The target is a DUF6932 family protein from Micrococcaceae.

Target sequence: MLLPKLNAEGFLAPESSPYPATMEEIKELFVDQAPYQQRRAMIYRALHLFIDIVWETIPEARFWINGGFTTHKNWAAPEDADVVAIVPIKKLKLCLADSMLPLSTLQHVTAAQPNAQTLKLHPFGGLLDTFFIPDMPAQLRTWDDTWSKVKGPDRKIIAGKRKGYLEVTP

Starting minibinder sequence: MQSNEEIFEEMIEVARALLIKLRRRLERGDDERAREMLKKLEKLLKKMEKGYEKGDEMDDDDFSELFKIFNKIKL

Here is the predicted structure of the unmutated complex.
């Protein structure tokens, strides 16, 4: 396994982030060796399927994977994994196609009377929170800065604390 | 990557596609947040089109705003 050991807090260290990883390495570290294996296995299967579906249309896409799933936090099971698909700018319009829509986290779902449950819907039964961005330096810098931040149990950013996240490539 | 002009042109095409999808969403039902996003997108697209016509490079802040909208209104 090429992924490093997690630090004492259960995080990937920030200095070498994003960490290149295969799906098998992700399964080993964040499902097989992690707490809450049943929930994590469901998230892993959704993530694998999401990546496979995106690659059918955009085979050169890369993925950054983050969130509580990419930690060994033990006070609660992760609800989902955060994943951003990084796509070539020339193929970005494919992400707007009707066939790609079910893969996306939706905000303001078009219900006649929106409520808390329809304000934001995560795909794959809530197992993933998904985004699509172009493979461009300014976008990558923005997402790297945001995704290196650590949130505490209250979901608030902990000042000065950083962590790493994962990259999956074709 | 290709020239800055080609990148800018692609982004204008993406913004136009988003505008169409957002307008279709508002035809199905009135939504204050969707109307706010429509106004922002229309203003952004107009600014981008003016910049492109002048031969300017695309502003990084405008690019970031476009993708915030892109990821919020994908249907």
């Amino acid at each position: 396994m090429l992924l490093p050991k997690l630090n004492a807090e259960g995080f990937l260290a920030p200095e070498s982030s994003p960490y290149p990883a295969t799906m098998e390495e992700i399964k080993e570290l964040f499902v097989d060796q992690a707490p809450y294996q049943q929930r994590r296995a469901m998230i892993y299967r959704a993530l694998h399927l999401f990546i496979d579906i995106v690659w059918e249309t955009i085979p050169e896409a890369r993925f950054w994977i983050n969130g509580g799933f990419t930690t060994h936090k033990n006070w609660a099971a992760p609800e989902d994994a955060d994943v951003v698909a990084i796509v070539p700018i020339k193929k970005l319009k494919l992400c707007l196609a009707d066939s790609m829509l079910p893969l996306s986290t939706l905000q303001h779902v078009t219900a006649a009377q929106p409520n808390a449950q329809t304000l934001k819907l995560h795909p794959f039964g809530g197992l993933l929170d998904t985004f699509f961005i172009p493979d461009m330096p300014a976008q990558l810098r923005t997402w790297d800065d945001t995704w290196s931040k650590v949130k505490g149990p209250d979901r608030k950013i902990i000042a000065g604390k950083r962590k790493g996240y994962l990259e999956v490539t074709p | 990557m290709q020239s800055n002009e080609e990148i800018f042109e692609e982004m204008i095409e993406v913004a136009r596609a988003l505008l169409i999808k957002l307008r279709r969403r508002l035809e199905r039902g009135d939504d204050e947040r969707a109307r706010e996003m429509l106004k922002k997108l229309e203003k952004l697209l107009k600014k981008m089109e003016k910049g492109y016509e002048k031969g300017d490079e695309m502003d990084d802040d405008d690019f970031s705003e476009l993708f915030k909208i892109f990821n919020k209104i994908k249907l």

All structures and outcomes here are computed, so statements about binding describe predicted interfaces that no experiment has tested.

The first candidate combines V14T in the binder's first helix with F67R and N71Q in its third, and it underperforms in silico. Neither it nor the starting design can be placed reliably on the target, so contacts cannot explain the difference. The starting design remains the parent, the best design so far and the one on which changes are made.

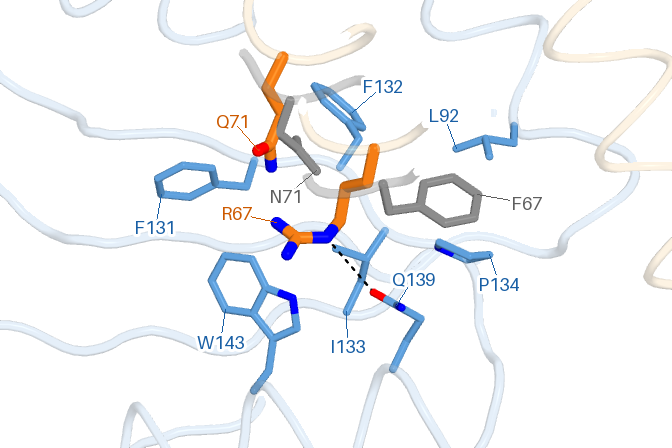
N71Q and F67R are shown near target L92, F131, F132 and P134, with old side chains in gray, new ones in orange and target residues in blue. In every panel, a dashed line is a polar contact in that particular model; only those that persist from model to model count as bonds in the text.

L75M, at the binder's C-terminus, is predicted to be neutral. One hydrophobic side chain replaces another, and the binding mode stays uncertain. The change is not kept.

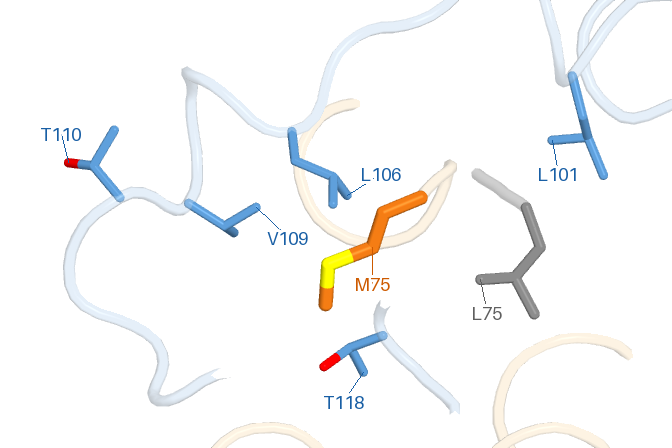
L75M is shown with target L101, L106 and V109.

Together, R33F in the second helix and F63L in the third are expected to enhance affinity greatly. The binder now has a defined placement, with its F33 against target H108 and its L63 against target M136 and Q139. Phenylalanine offers a flat face to the histidine ring, and leucine may fit its site more easily than the larger aromatic it replaces, but neither change can be credited alone. This candidate becomes the parent.

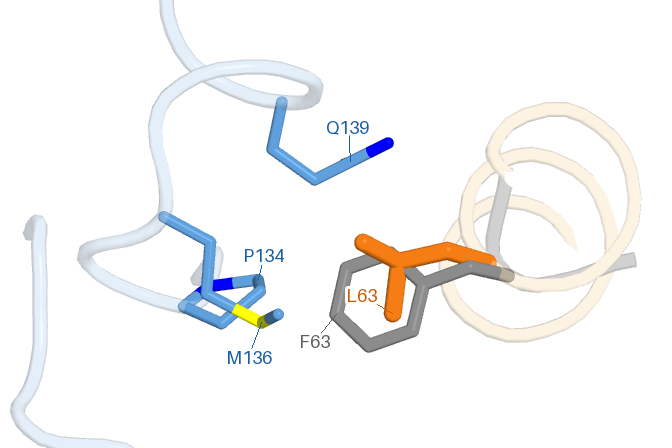
F63L is shown with target P134, M136 and Q139.

Pairing F33Q with L75E is predicted to be severely damaging. Binder Q33 still rests on target H108 and even adds a hydrogen bond to it. At the terminus, E75 gives up leucine's marginal contact with target L101, while binder L63 loses target Q139. The new hydrogen bond apparently cannot make up for turning two hydrophobic residues polar, and the parent stands.

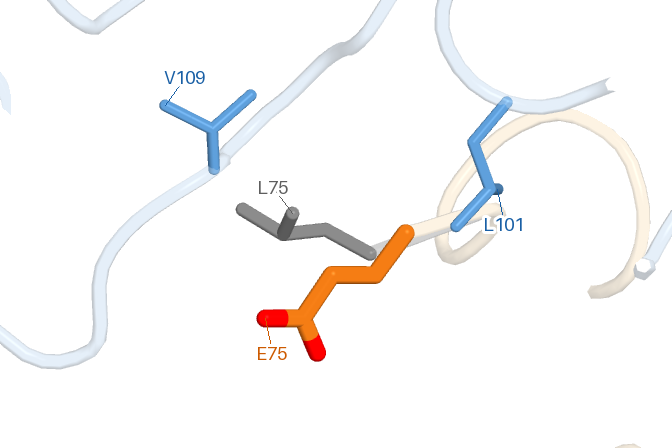
L75E is shown beside target L101 and V109.

D60F and F67L, both in the third helix, are strongly disfavored by the calculation. Binder position 60 contacts target A138 with either side chain. L67 keeps target P134 but trades L92 for Q139, and the first helix's contacts around target I89 shift. Leucine may be too short to span L92 and P134, or removing the aspartate's charge may be costly. Neither change is retained.

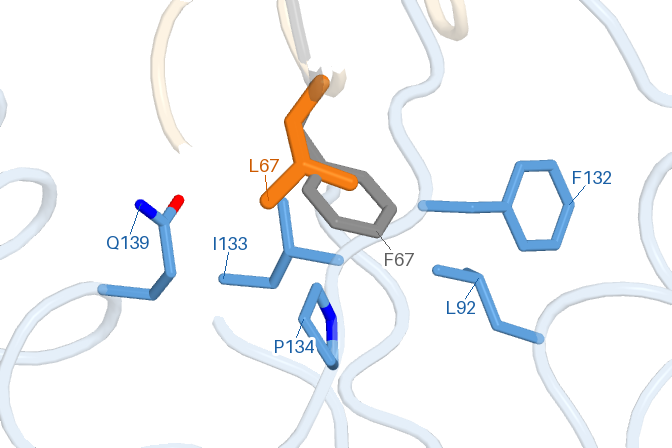
F67L is shown among target L92, P134 and Q139.

A candidate with D31S and F33H underperforms in silico. In the binder loop before the second helix, S31 only grazes target A111 and A112, where aspartate sat against A111. Binder H33 maintains contact with target H108. The looser loop contact or the more polar ring could be responsible, and the parent is unchanged.

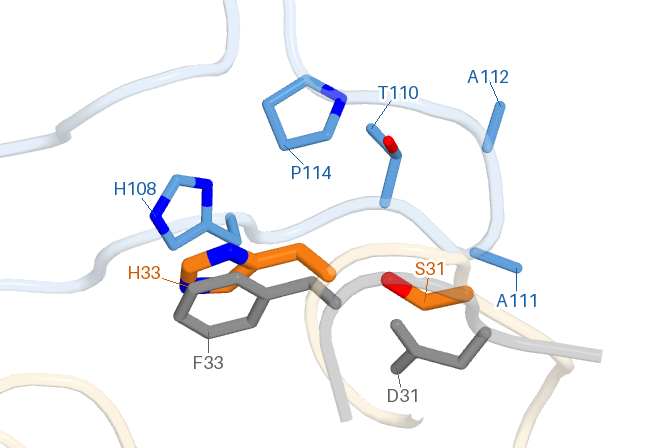
F33H and D31S are shown with target H108, A111 and A112.

Combining F33H with E57K is expected to reduce affinity sharply. Binder H33 again lies against target H108, and loop position 57 has no lasting contact with the target as either glutamate or lysine. The contacts do not explain a loss this large, although the charge reversal could act at longer range or on the binder's own fold. Both changes are dropped.

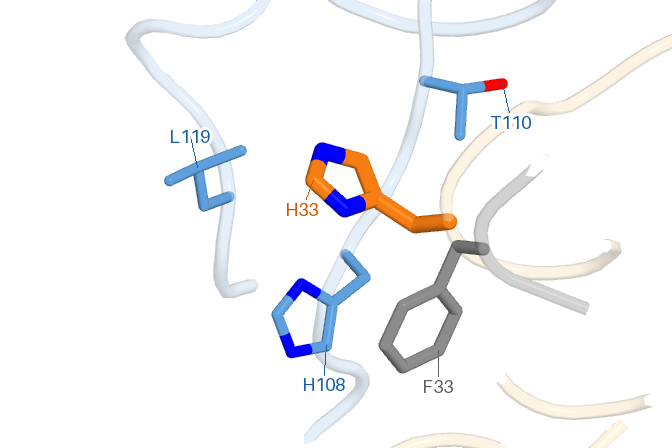
F33H is shown near target H108, T110 and L119.

F67M and N71H, a turn apart on the third helix, are predicted to be advantageous. Binder M67 keeps target L92 and P134 and adds Q139, suggesting that flexible methionine spans this patch in a way leucine does not. H71, like the asparagine before it, lies against target F131 and hydrogen-bonds to the backbone of F132. Binder I7 and V14 gain contacts with target I89 and K93 respectively, while binder S64 loses its hydrogen bond to target Q139. The two changes share the credit and pass into the new parent.

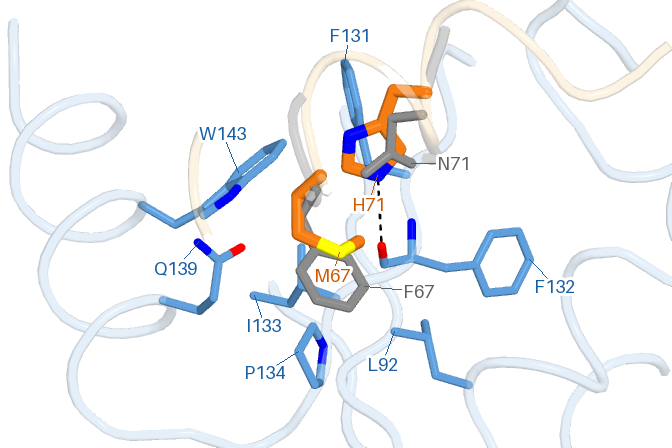
N71H and F67M are shown with target L92, F131, F132, P134 and Q139.

The combination of Q2N, I7R and K74R is disfavored by the calculation. Binder N2 lets go of target I89, and R7 keeps I89 but loses target M136, placing a charge beside a hydrophobic side chain. R74 adds a hydrogen bond to target S104, yet binder L18, F70 and L75 lose their respective contacts with target L96, C95 and V109. The lost nonpolar packing plausibly outweighs the gain, and the parent stays.

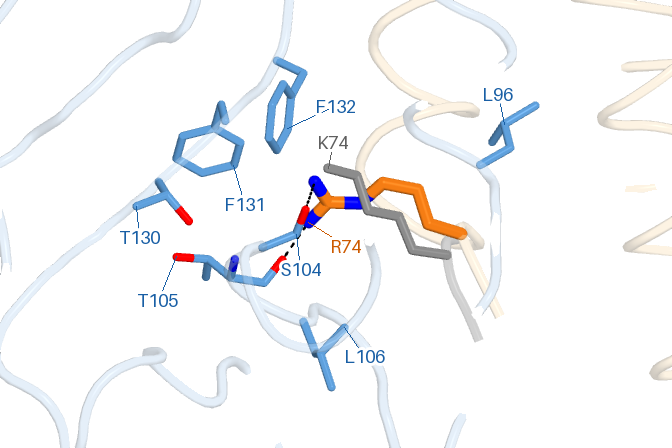
K74R is shown with target S104, T105 and L106.

On its own, K74Q is expected to reduce affinity. The glutamine, in the binder's C-terminal tail, stays against target S104 and adds a hydrogen bond to it. Elsewhere, binder Q2 and M11 leave target I89 for K90 and M136, and binder F70 loses target C95. As with arginine, a hydrogen bond to S104 comes with no overall benefit. Lysine is retained, though the local contacts do not show why it is preferred.

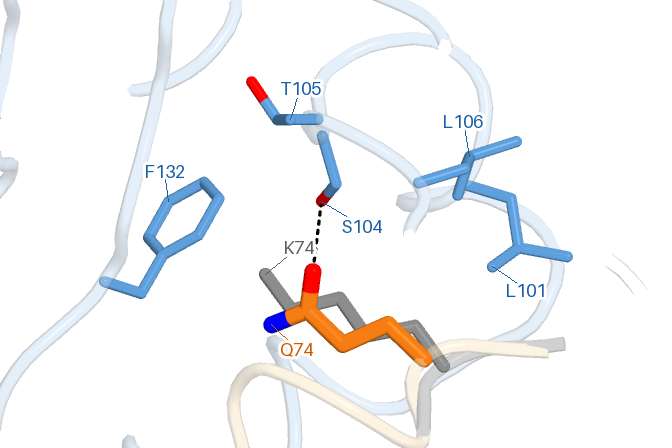
K74Q is shown near target S104, L106 and F132.

With Q2M, S64N and L75I, the next candidate outperforms the parent in silico. Near the N-terminus, binder M2 covers target K90 as well as I89. In the third helix, N64 hydrogen-bonds to target Q139 and T142, where the shorter serine only brushed Q139. I75 holds target L101 but not V109 in this model, and binder M11 loses target I89. The amide's longer reach is an attractive explanation, though it is not tested separately. All three changes are carried forward.

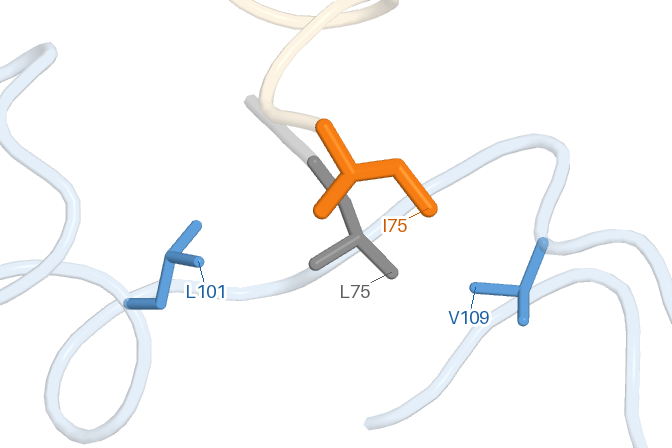
L75I is shown beside target L101 and V109.

R25K, F33H and F70M together are predicted to be highly damaging. In the first helix, binder R25 hydrogen-bonds to the backbone of target H108, whereas the shorter lysine finds no stable partner. H33 still contacts target H108, and M70 in the third helix keeps target L92 and L96 but loses C95. Weaker anchoring at both the target loop and the hydrophobic patch may contribute. The candidate is set aside.

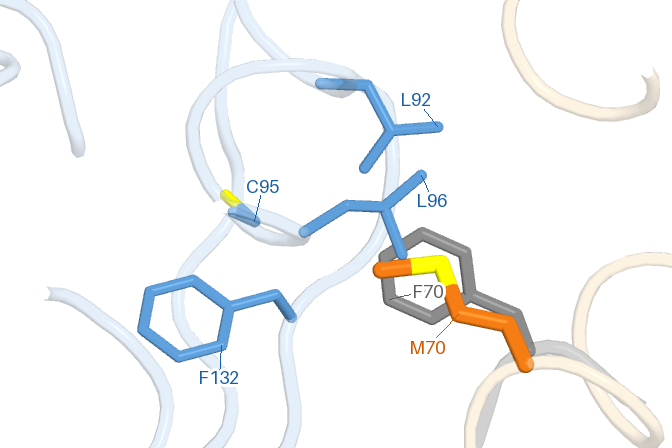
F70M is shown with target L92, C95, L96 and F132.

The single change A17I, in the first helix, is favored by the calculation. Alanine hardly reaches target L96, while isoleucine packs against it, probably burying more of that hydrophobic side chain. The gain comes even though binder I7 loses its contacts with target I89 and M136. I17 joins the parent.

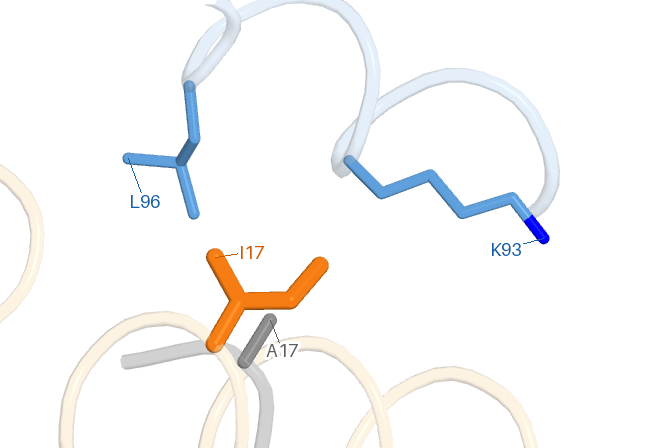
A17I is shown next to target K93 and L96.

D31E is predicted to be tolerated, with no clear gain or loss. In this parent the loop aspartate has no persistent target contact, and the longer glutamate only skims target T110. That fits a position at the edge of the interface, and D31 stays.

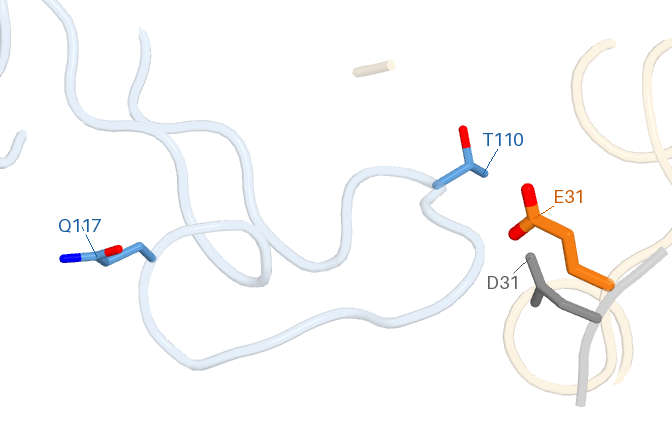
D31E is shown with target T110 and Q117.

Making E10Q, K21E and K74E at once is expected to reduce affinity substantially. Binder Q10 still lies against target I89 and K90 but cannot form the glutamate's salt bridge with target K93. E21 loses everything the lysine provided: a salt bridge with target D98, packing against L96 and a hydrogen bond to the L96 backbone. It may also be repelled by D98. In the tail, E74 leaves target S104 and L106, and binder I75 leaves target L101. Lost charge complementarity is a likely contributor, and none of the changes is kept.

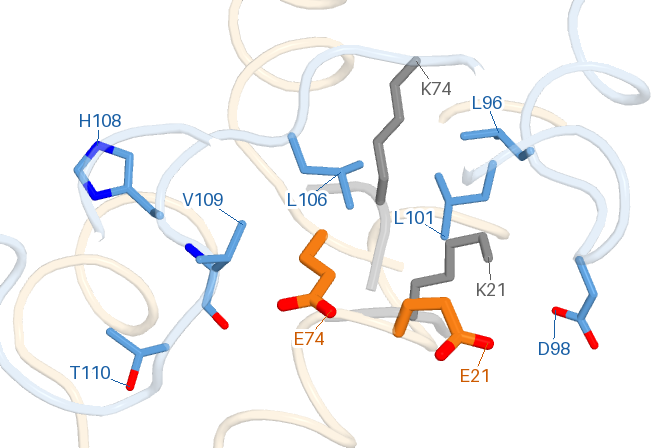
K74E and K21E are shown with target L96, D98, L101 and L106.

A candidate carrying R25N, F33V and L63F underperforms by a wide margin in silico. Binder N25 loses the hydrogen bond to the target H108 backbone and has only a faint contact with T110. The other two positions touch more of the target, with V33 adding V109 and F63 adding P134 and A138. More contact evidently need not mean a better fit, though the loss of arginine cannot be separated from the two changes in shape. The parent is retained.

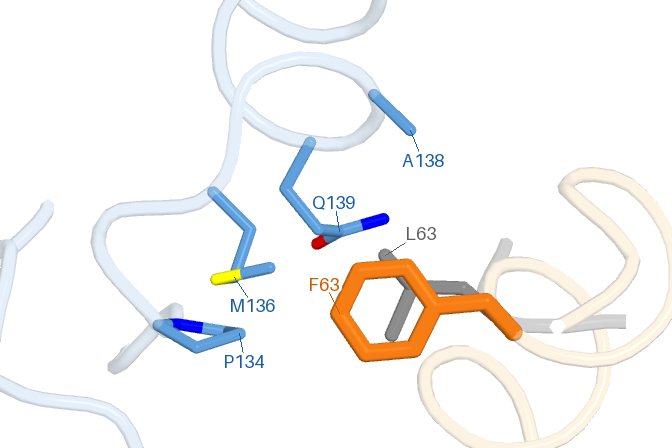
L63F is shown among target P134, M136, A138 and Q139.

L18A with F70L is predicted to be damaging. Binder A18, in the first helix, no longer reaches target L96, while L70 loses target L92 and keeps only a glancing contact with L96. Binder I75 also comes away from target L101 and V109. Both changes shrink hydrophobic side chains, which probably leaves the patch around L96 less well covered. Neither is adopted.

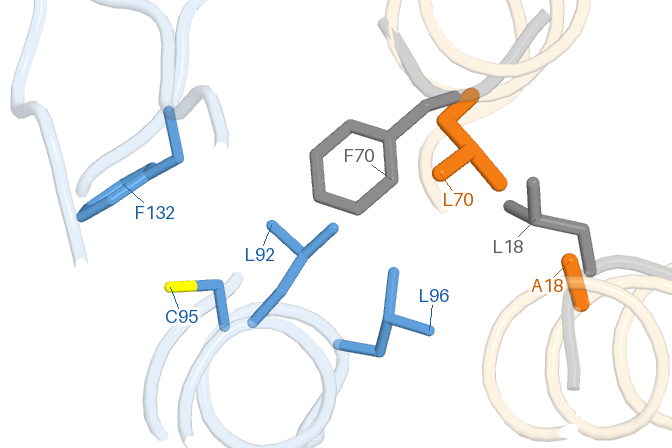
F70L and L18A are shown with target L92, C95 and L96.

The set of E10Q, I17W and F70M is heavily disfavored by the calculation. Binder Q10 again lacks the salt bridge with target K93. W17 lies against target K93 instead of L96, and binder V14 and L18 lose their respective contacts with those two residues, suggesting that tryptophan is too bulky for the site. M70 touches target L92 and L96 just as phenylalanine does. The contacts point toward the first helix without isolating a cause, and the parent stands.

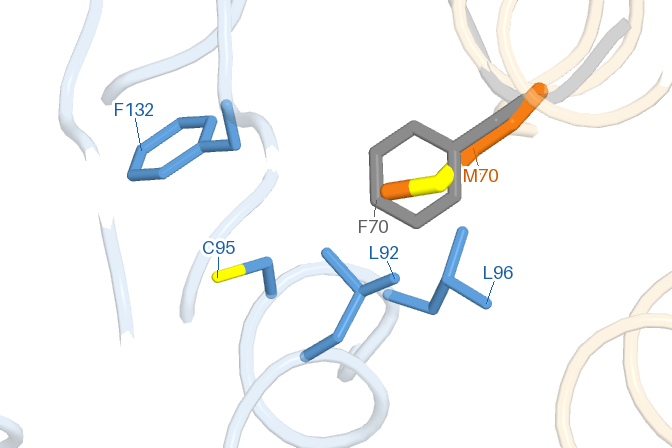
F70M is shown near target L92, C95, L96 and F132.

The best design overall is the parent produced by A17I. It carries Q2M, A17I, R33F, F63L, S64N, F67M, N71H and L75I, far outperforms the starting design in silico, and has a confidently predicted interface.

Final sequence: MMSNEEIFEEMIEVARILLIKLRRRLERGDDEFAREMLKKLEKLLKKMEKGYEKGDEMDDDDLNELMKIFHKIKI

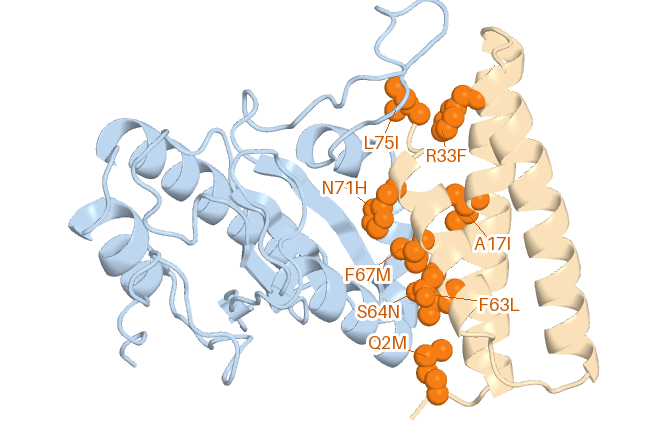
The whole final complex is shown with the target in pale blue, the binder in pale orange and the side chains that differ from the start as orange spheres.

The predictions favor a binder that covers target L92 and L96 with hydrophobic side chains from two helices: M11, V14, I17 and L18 from the first, and M67 and F70 from the third. Isoleucine at 17 has the most direct support, since it is favored as a single change. Complementary charges surround this core, with binder E10 and E13 paired to target K93 and binder K21 to target D98. Farther away, binder D60 pairs with target R141.

At target H108, the favored arrangement is an arginine at binder position 25 to reach the backbone and a phenylalanine at 33 for packing. Along the target stretch from F131 to T142, it is leucine at 63 and methionine at 67, with hydrogen-bonding side chains at 64 and 71. At the binder's ends, M2 lies on target I89 and K90, K74 on S104 and L106, and I75 on L101 and V109. Most of these preferences rest on grouped changes or on modelled contacts alone.

The calculations argue against neutralizing or reversing the paired charges, shrinking binder residues 18 and 70, shortening R25, replacing F33 with a smaller or more polar residue, placing bulky aromatics at 17 or 63, and exchanging K74 for glutamine. They also suggest caution toward any added hydrogen bond that comes at the expense of hydrophobic packing.